# Mutating a minibinder against a glycerol dehydratase reactivation factor

The target was the small subunit of the glycerol dehydratase reactivation factor from Brachyspira.

Target sequence: MDIPSIIIYDLGNTDSKLMDQVLYGIEEEGIPYIFEKKEIGEYRDVKEASYKAAVASQLSVGVAADNEYIAVHYANLDENTPLFFYPVKSMNIQNMRSVGANSARLVKGIYFILND

Starting binder: SREKRMLEIFALLFVLVDKLVEVLANGGDEKKIKEIFEKAKGVIEQARKYGFSEKEIEEELNFHRKLFKLKASGKDKEYKKLKTDYVEFMANN

Predicted structure:
């Protein structure tokens, strides 16, 4: 049986350096993840993709990013209302790493890293 | 914004409410309940660190108690709508 994991969908045209930071953040918190690059156009937007990732995740947490936005979703929210939703252009390396860590902290039930 | 920071701090309580309902439905393991409440205390301490008043904190806790009652009563549609409305409001201010 597969290990329960956070699911991350990369929707294409993303900055790989920033996406690596998301994965590093999850790894630092010690929660398993599955990272998948999806075909361009497979999802309407990151809100849909992150929701479907959250539903597919046995841990109920999904993340999705494209060139414009990154979203963290939790399966008990409405599809169009991710828990966190950020413009990628407003994000630096530290912010993206915190997105990953906080996705794992959702799973662990511990308080989030807040960036000034 | 203050609302967005409040969402960032208190959104974890959505997960803790869900975990509490699940634990109670599966026999109410006292150690797991205690762990959930200790994690909620961590959220409260974080709110204090970021300058939220005791009144603001109590209002957030009351909101999450309402969510707990809805979910524990099996009112899943109302529960989901109230959470969604809160997230939309807090994220857009």
């Amino acid at each position: 049986m597969d290990i329960p994991s956070i699911i991350i969908y990369d929707l294409g045209n993303t900055d790989s350096k920033l996406m690596d930071q998301v994965l590093y953040g999850i790894e630092e918190e010690g929660i398993p993840y599955i990272f998948e690059k999806k075909e361009i156009g497979e999802y309407r937007d990151v809100k849909e993709a992150s929701y479907k990732a959250a539903v597919a995740s046995q841990l109920s947490v999904g993340v999705a990013a494209d060139n414009e936005y990154i979203a963290v979703h939790y399966a008990n929210l409405d599809e169009n209302t991710p828990l966190f939703f950020y413009p990628v252009k407003s994000m630096n390396i530290q912010n993206m790493r915190s997105v990953g860590a906080n996705s794992a902290r959702l799973v662990k039930g511990i308080y989030f890293i807040l960036n000034d | 914004s203050r609302e967005k920071r409040m969402l960032e701090i208190f959104a974890l309580l959505f997960v803790l409410v869900d975990k509490l309902v699940e634990v109670l439905a599966n026999g109410g393991d006292e150690k797991k309940i205690k762990e959930i409440f200790e994690k909620a205390k961590g959220v409260i301490e974080q709110a204090r660190k970021y300058g939220f008043s005791e009144k603001e904190i109590e209002e957030e806790l009351n909101f999450h108690r309402k969510l707990f009652k809805l979910k524990a009563s099996g009112k899943d549609k109302e529960y989901k709508k109230l959470k969604t409305d809160y997230v939309e409001f807090m994220a857009n201010n």

All structures and effects on binding were computed, not measured.

## 1. Lys71Gly/Val87Ala

In the starting binder, the first template, Lys71 grazed target Asn76 and Val87 rested on target Thr81. The variant came out behind in the prediction. Gly71 made no lasting contact, and Ala87 scarcely reached Thr81. Reduced packing or a helix loosened by glycine could have been responsible.

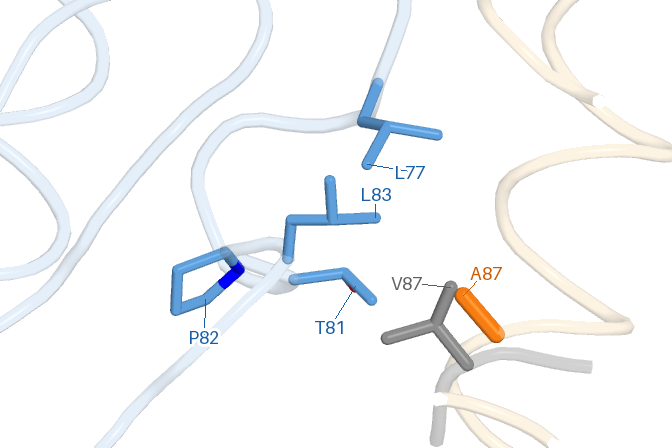
Val87Ala near target Leu77, Thr81 and Leu83, with the old side chain gray, the new one orange and target residues blue. Only one of the repeated predictions is pictured each time, with dashes for its possible hydrogen bonds; the text counts only contacts that most of the models share.

## 2. Thr84Lys

Binder Thr84 lay against target Asp78 and Thr81. The calculation had no real preference, so the template stayed. Lys84 kept only the Asp78 contact, and any charge attraction may have been offset by binder Glu88 approaching the same aspartate.

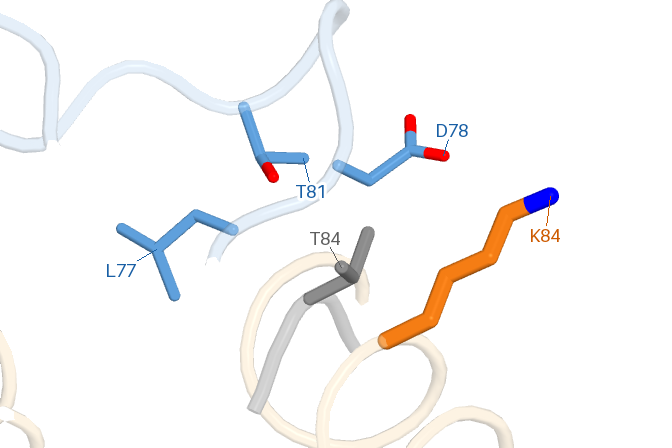
Thr84Lys beside target Leu77, Asp78 and Thr81.

## 3. Leu16Gln

Binder Leu16 only brushed target Gly109. Glutamine was disfavored by the calculation. It touched Gly109 just as lightly, so its own contacts did not explain the result; perhaps leucine supported the binder's fold.

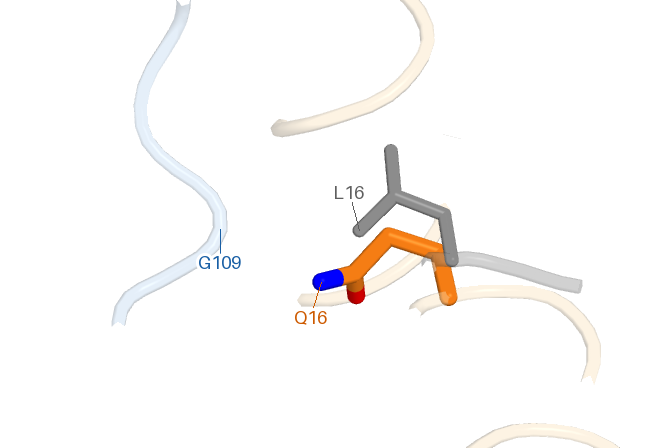
Leu16Gln near target Gly109.

## 4. Arg5Glu/Phe14Leu

Binder Arg5 leaned on target Leu114 and hydrogen-bonded to the Asn115 backbone, while binder Phe14 met target Leu83. The pair came out about level in the prediction and was not kept. Glu5 lost steady contact and Leu14 hardly reached Leu83, suggesting that the original contacts were dispensable in this combination.

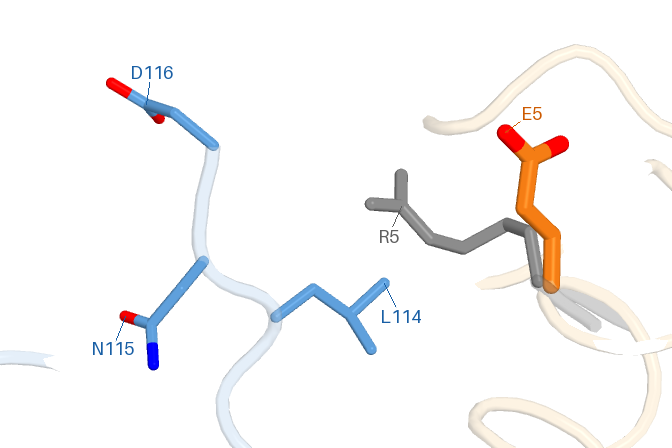
Arg5Glu near target Leu114, Asn115 and Asp116.

## 5. Lys83Ile

Binder Lys83 lay along target Asn76 and Leu77, hydrogen-bonding to the Asn76 backbone. Predicted binding was essentially unchanged, and lysine stayed. Ile83 touched only Leu77, but binder Tyr79 and Lys80 now met Asn76, possibly compensating.

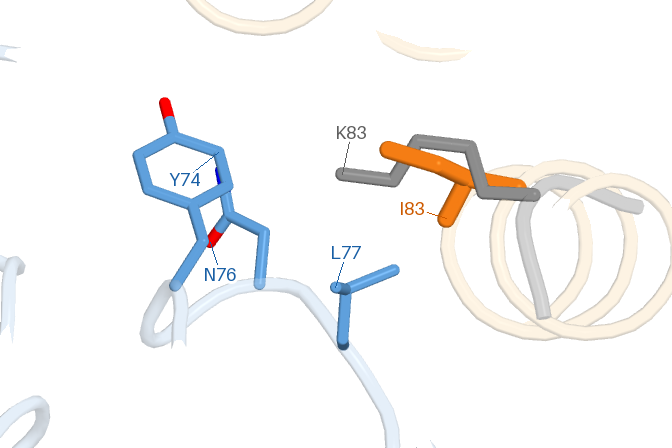
Lys83Ile beside target Tyr74, Asn76 and Leu77.

## 6. Arg5Asn/Ala11Val

Binder Arg5 engaged target Leu114 and Asn115, and binder Ala11 sat against Leu83 and Phe84 on a target strand. The calculation disfavored this variant. Asn5 had no stable partner, while Val11 exchanged Phe84 for target Phe112. Branched valine may have fitted the helix poorly, although the two mutations were not separated.

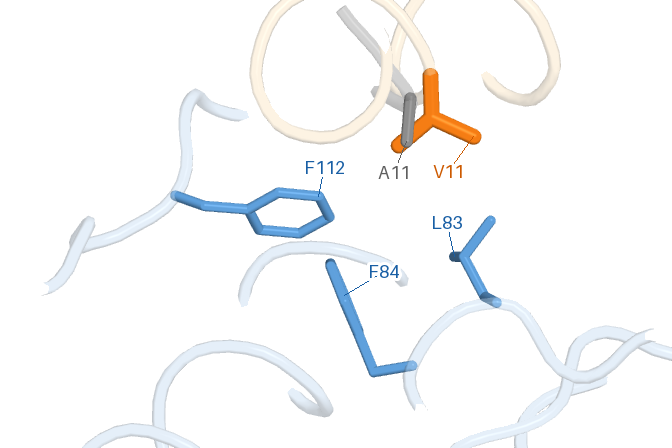
Ala11Val among target Leu83, Phe84 and Phe112.

## 7. Gly42Trp

Gly42, in the binder's second helix, made glancing contact with target Tyr111. Tryptophan came out behind in the prediction. Its ring lay against Tyr111, but binder Asp18 lost its packing with target Tyr74, and binder Lys83 its hydrogen bond to target Asn76. The added bulk may have shifted the binder at the expense of distant contacts.

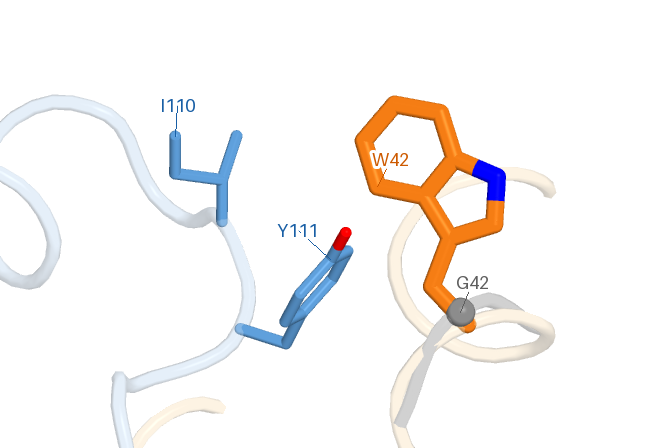
Gly42Trp beside target Ile110 and Tyr111.

## 8. Thr84Arg

The template's Thr84 touched target Asp78 and Thr81. Arginine roughly tied with it in the prediction and was not adopted. It formed a salt bridge with Asp78 but gave up Thr81. Salt bridges often add little when water competes for both charges, as may have applied here.

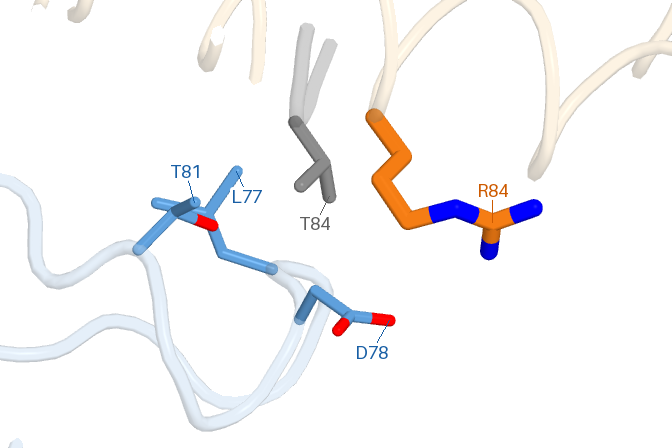
Thr84Arg beside target Leu77, Asp78 and Thr81.

## 9. Arg5Asp

Binder Arg5 contacted Leu114 and Asn115 in the target's tail. The prediction placed aspartate behind the template. Asp5 lost both contacts and sat near target Asp116. Repulsion was a plausible cause, since the glutamate tolerated in variant 4 showed no such close approach.

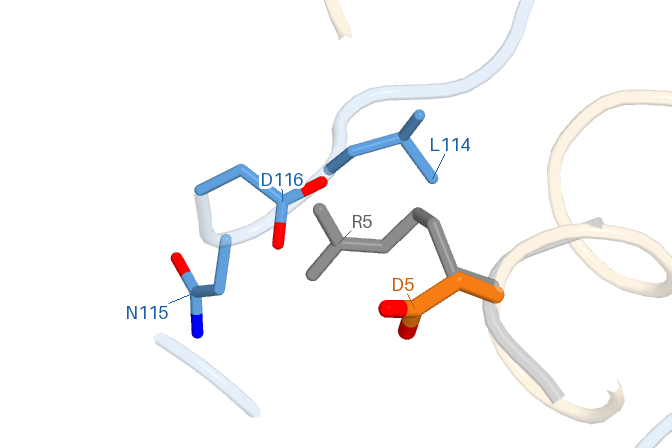
Arg5Asp near target Leu114, Asn115 and Asp116.

## 10. Arg5Tyr/Asp18Tyr

Binder Arg5 held the target's tail, while binder Asp18 hydrogen-bonded to target Tyr74 and Asn76. This variant came out far behind in the prediction. Tyr5 still met Leu114 and Asn115 and added a hydrogen bond to target Asp116, whereas Tyr18 merely rested on Asn76. Losing Asp18's two hydrogen bonds seemed the likelier cause, though that mutation was not tested alone.

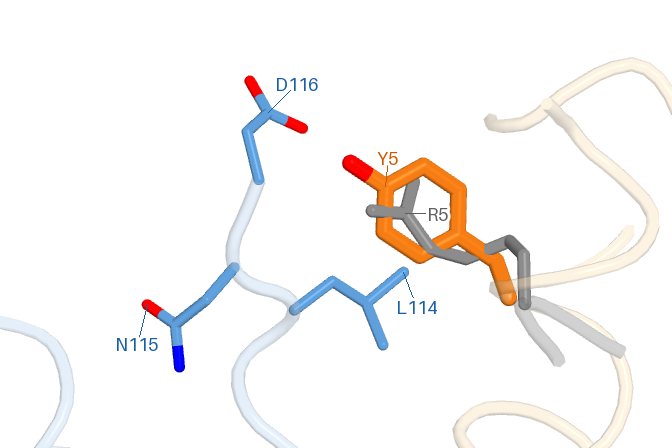
Arg5Tyr near target Leu114, Asn115 and Asp116.

## 11. Lys83Met

Binder Lys83 spanned target Asn76 and Leu77, with a hydrogen bond to the former's backbone. Methionine was favored by the calculation, and this variant became the template. Met83 gave up the bond but stayed against both residues, and binder Val87 also reached Leu77. A flexible, uncharged chain probably covered this loop without the cost of burying a charge, whereas the shorter isoleucine had missed Asn76.

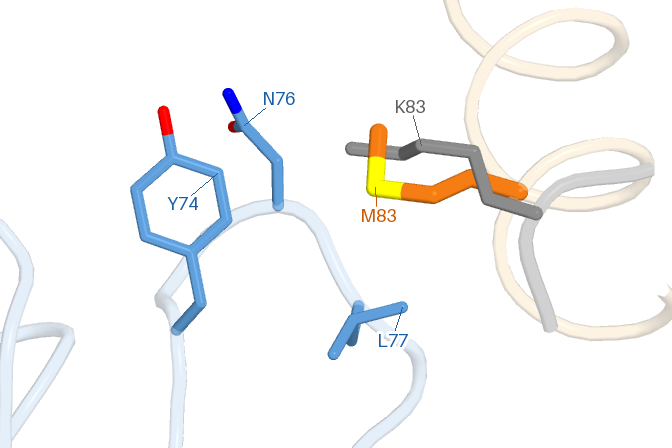
Lys83Met beside target Tyr74, Asn76 and Leu77.

## 12. Leu12Pro/Val43Asn

In the new template, Leu12 touched target Leu106 and the loop from Gly109 to Phe112, while binder Val43 had no regular target partner. The pair came out far ahead in the prediction, and both mutations joined Met83 in the template.

Pro12 kept target Gly109, Ile110 and Phe112, and Asn43 reached target Tyr111. Binder Ala11 gained contact with Phe112, binder Lys39 moved from Gly109 to Ile110, and binder Tyr79 hydrogen-bonded to target Asn76. Proline usually strains a helix, but its compact ring may have let this one settle closer to the loop. This variant alone could not divide the credit.

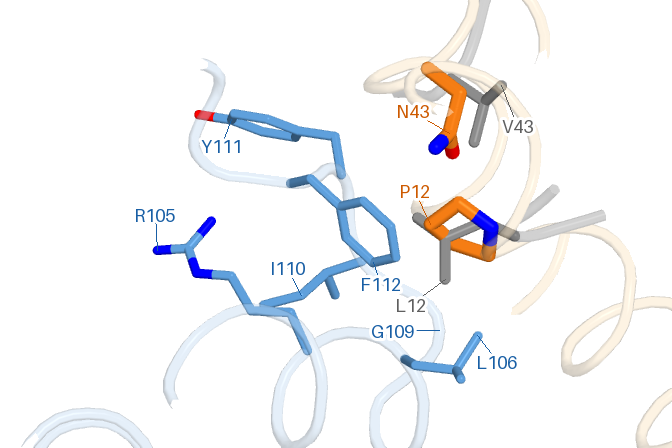
Leu12Pro/Val43Asn with target Leu106 and Gly109 through Phe112.

## 13. Asn43Ile/Thr84Asn

Binder Asn43 touched target Tyr111; binder Thr84 met target Asp78 and Thr81, hydrogen-bonding to the Asp78 backbone. The calculation found little difference, leaving the template in place. Ile43 retained Tyr111 and Asn84 retained the backbone bond, which probably preserved what mattered.

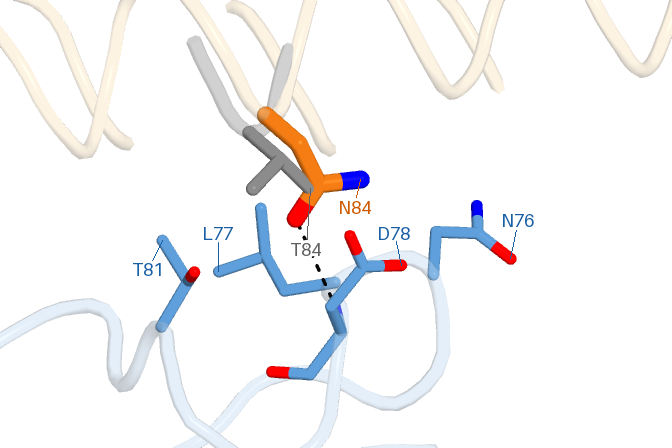
Thr84Asn near target Leu77, Asp78 and Thr81.

## 14. Asn43His/Glu88Leu

Binder Asn43 rested on target Tyr111, and binder Glu88 hydrogen-bonded to target Thr81. Neither favored nor disfavored by the calculation, the variant was set aside. His43 touched target Ile110 and Tyr111 and bonded to the Gly109 backbone, while Leu88 nearly lost Thr81. Gain and loss may have cancelled, or both may have been minor.

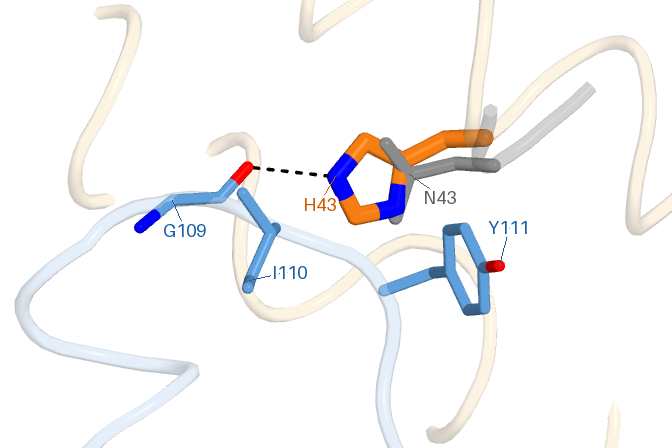
Asn43His beside target Gly109, Ile110 and Tyr111.

## 15. Asn43Glu

Binder Asn43 had target Tyr111 as its only partner. Glutamate finished about even in the prediction, so asparagine remained. Glu43 also lay against the ring, suggesting that this contact depended little on charge.

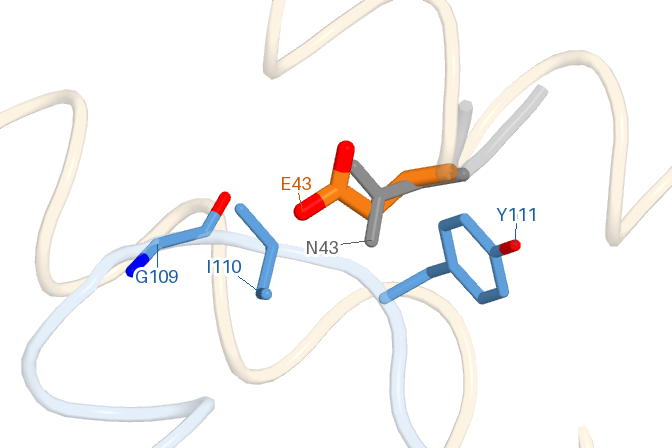
Asn43Glu beside target Gly109, Ile110 and Tyr111.

## 16. Glu54Asp

Glu54, in the binder's third helix, made no persistent target contact. The prediction hardly moved, and the template was retained. Asp54 likewise stayed clear, as expected for a conservative change outside the interface.

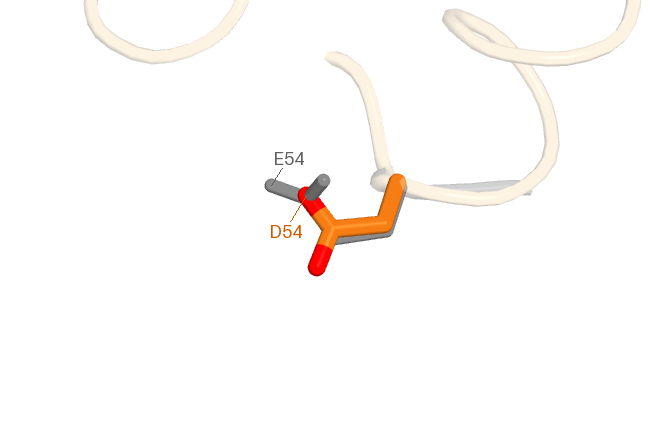
Glu54Asp, with no target residue near enough to draw.

## 17. Pro12Val/Gly42Tyr

Binder Pro12 nestled against target Gly109, Ile110 and Phe112, and binder Gly42 skimmed target Tyr111. The variant was disfavored by the calculation. Val12 kept proline's partners and Tyr42 met Tyr111, but binder Ala11 lost Phe112, binder Asn43 lost Tyr111, and binder Lys19 lost its hydrogen bond to the target's Val107 backbone. Either mutation could have pushed the loop away.

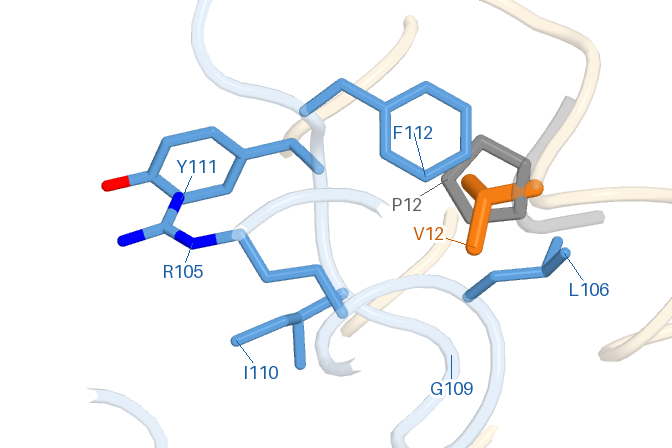
Pro12Val with target Leu106, Gly109, Ile110 and Phe112.

## 18. Pro12Ile

Binder Pro12, seated against target Gly109, Ile110 and Phe112, was now changed alone. Isoleucine came out behind in the prediction. It added target Leu106 to those partners, yet binder Glu8, Ala11 and Asn43 parted from target Phe84, Phe112 and Tyr111, respectively. Proline therefore seemed to contribute in its own right, probably by letting other residues approach the target.

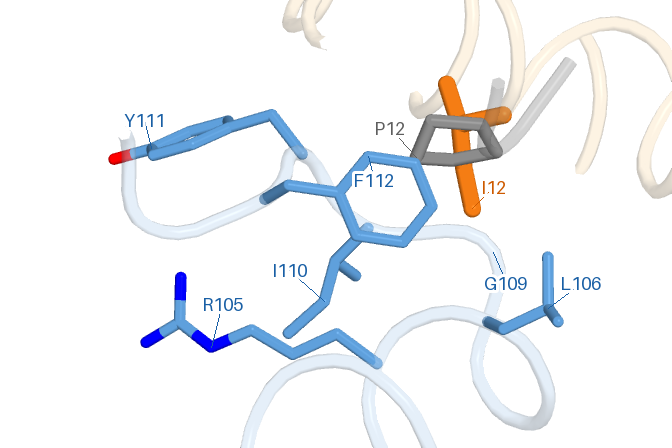
Pro12Ile with target Leu106, Gly109, Ile110 and Phe112.

## The final design and what the target wants

The best design was variant 12, carrying Leu12Pro/Val43Asn/Lys83Met. It came out far ahead of the starting binder in the prediction, with a confidently modelled interface.

Final sequence: SREKRMLEIFAPLFVLVDKLVEVLANGGDEKKIKEIFEKAKGNIEQARKYGFSEKEIEEELNFHRKLFKLKASGKDKEYKKLMTDYVEFMANN

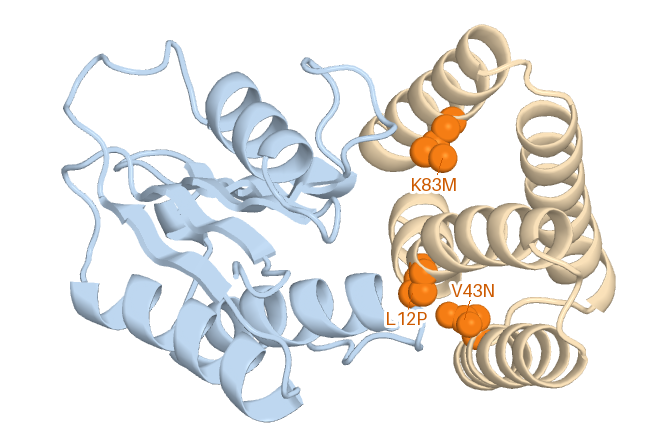
The final complex, with the target pale blue, the binder pale orange and the mutated side chains as orange spheres.

The predictions favored a close fit to the target's Gly109 to Phe112 loop, with compact Pro12 and small Ala11 on the binder's first helix and glycine at position 42. Binder position 43 reached target Tyr111 with polar, charged or nonpolar side chains alike. Around target Tyr74, Asn76 and Leu77, the favored binder combined flexible, hydrophobic Met83 with hydrogen bonds from Asp18 and Tyr79, flanked by packing from Val15 and Val87. Binder Ile9, Gln46 and Tyr50 covered target Leu114, though none was varied.

The calculation disfavored isoleucine at binder position 12, tryptophan at 42, glutamine at 16 and aspartate at 5, and the heaviest predicted loss came from a pair of mutations that removed Asp18. A positive charge at position 84 brought no predicted gain, and added bulk was disfavored when its new contacts came at the cost of others.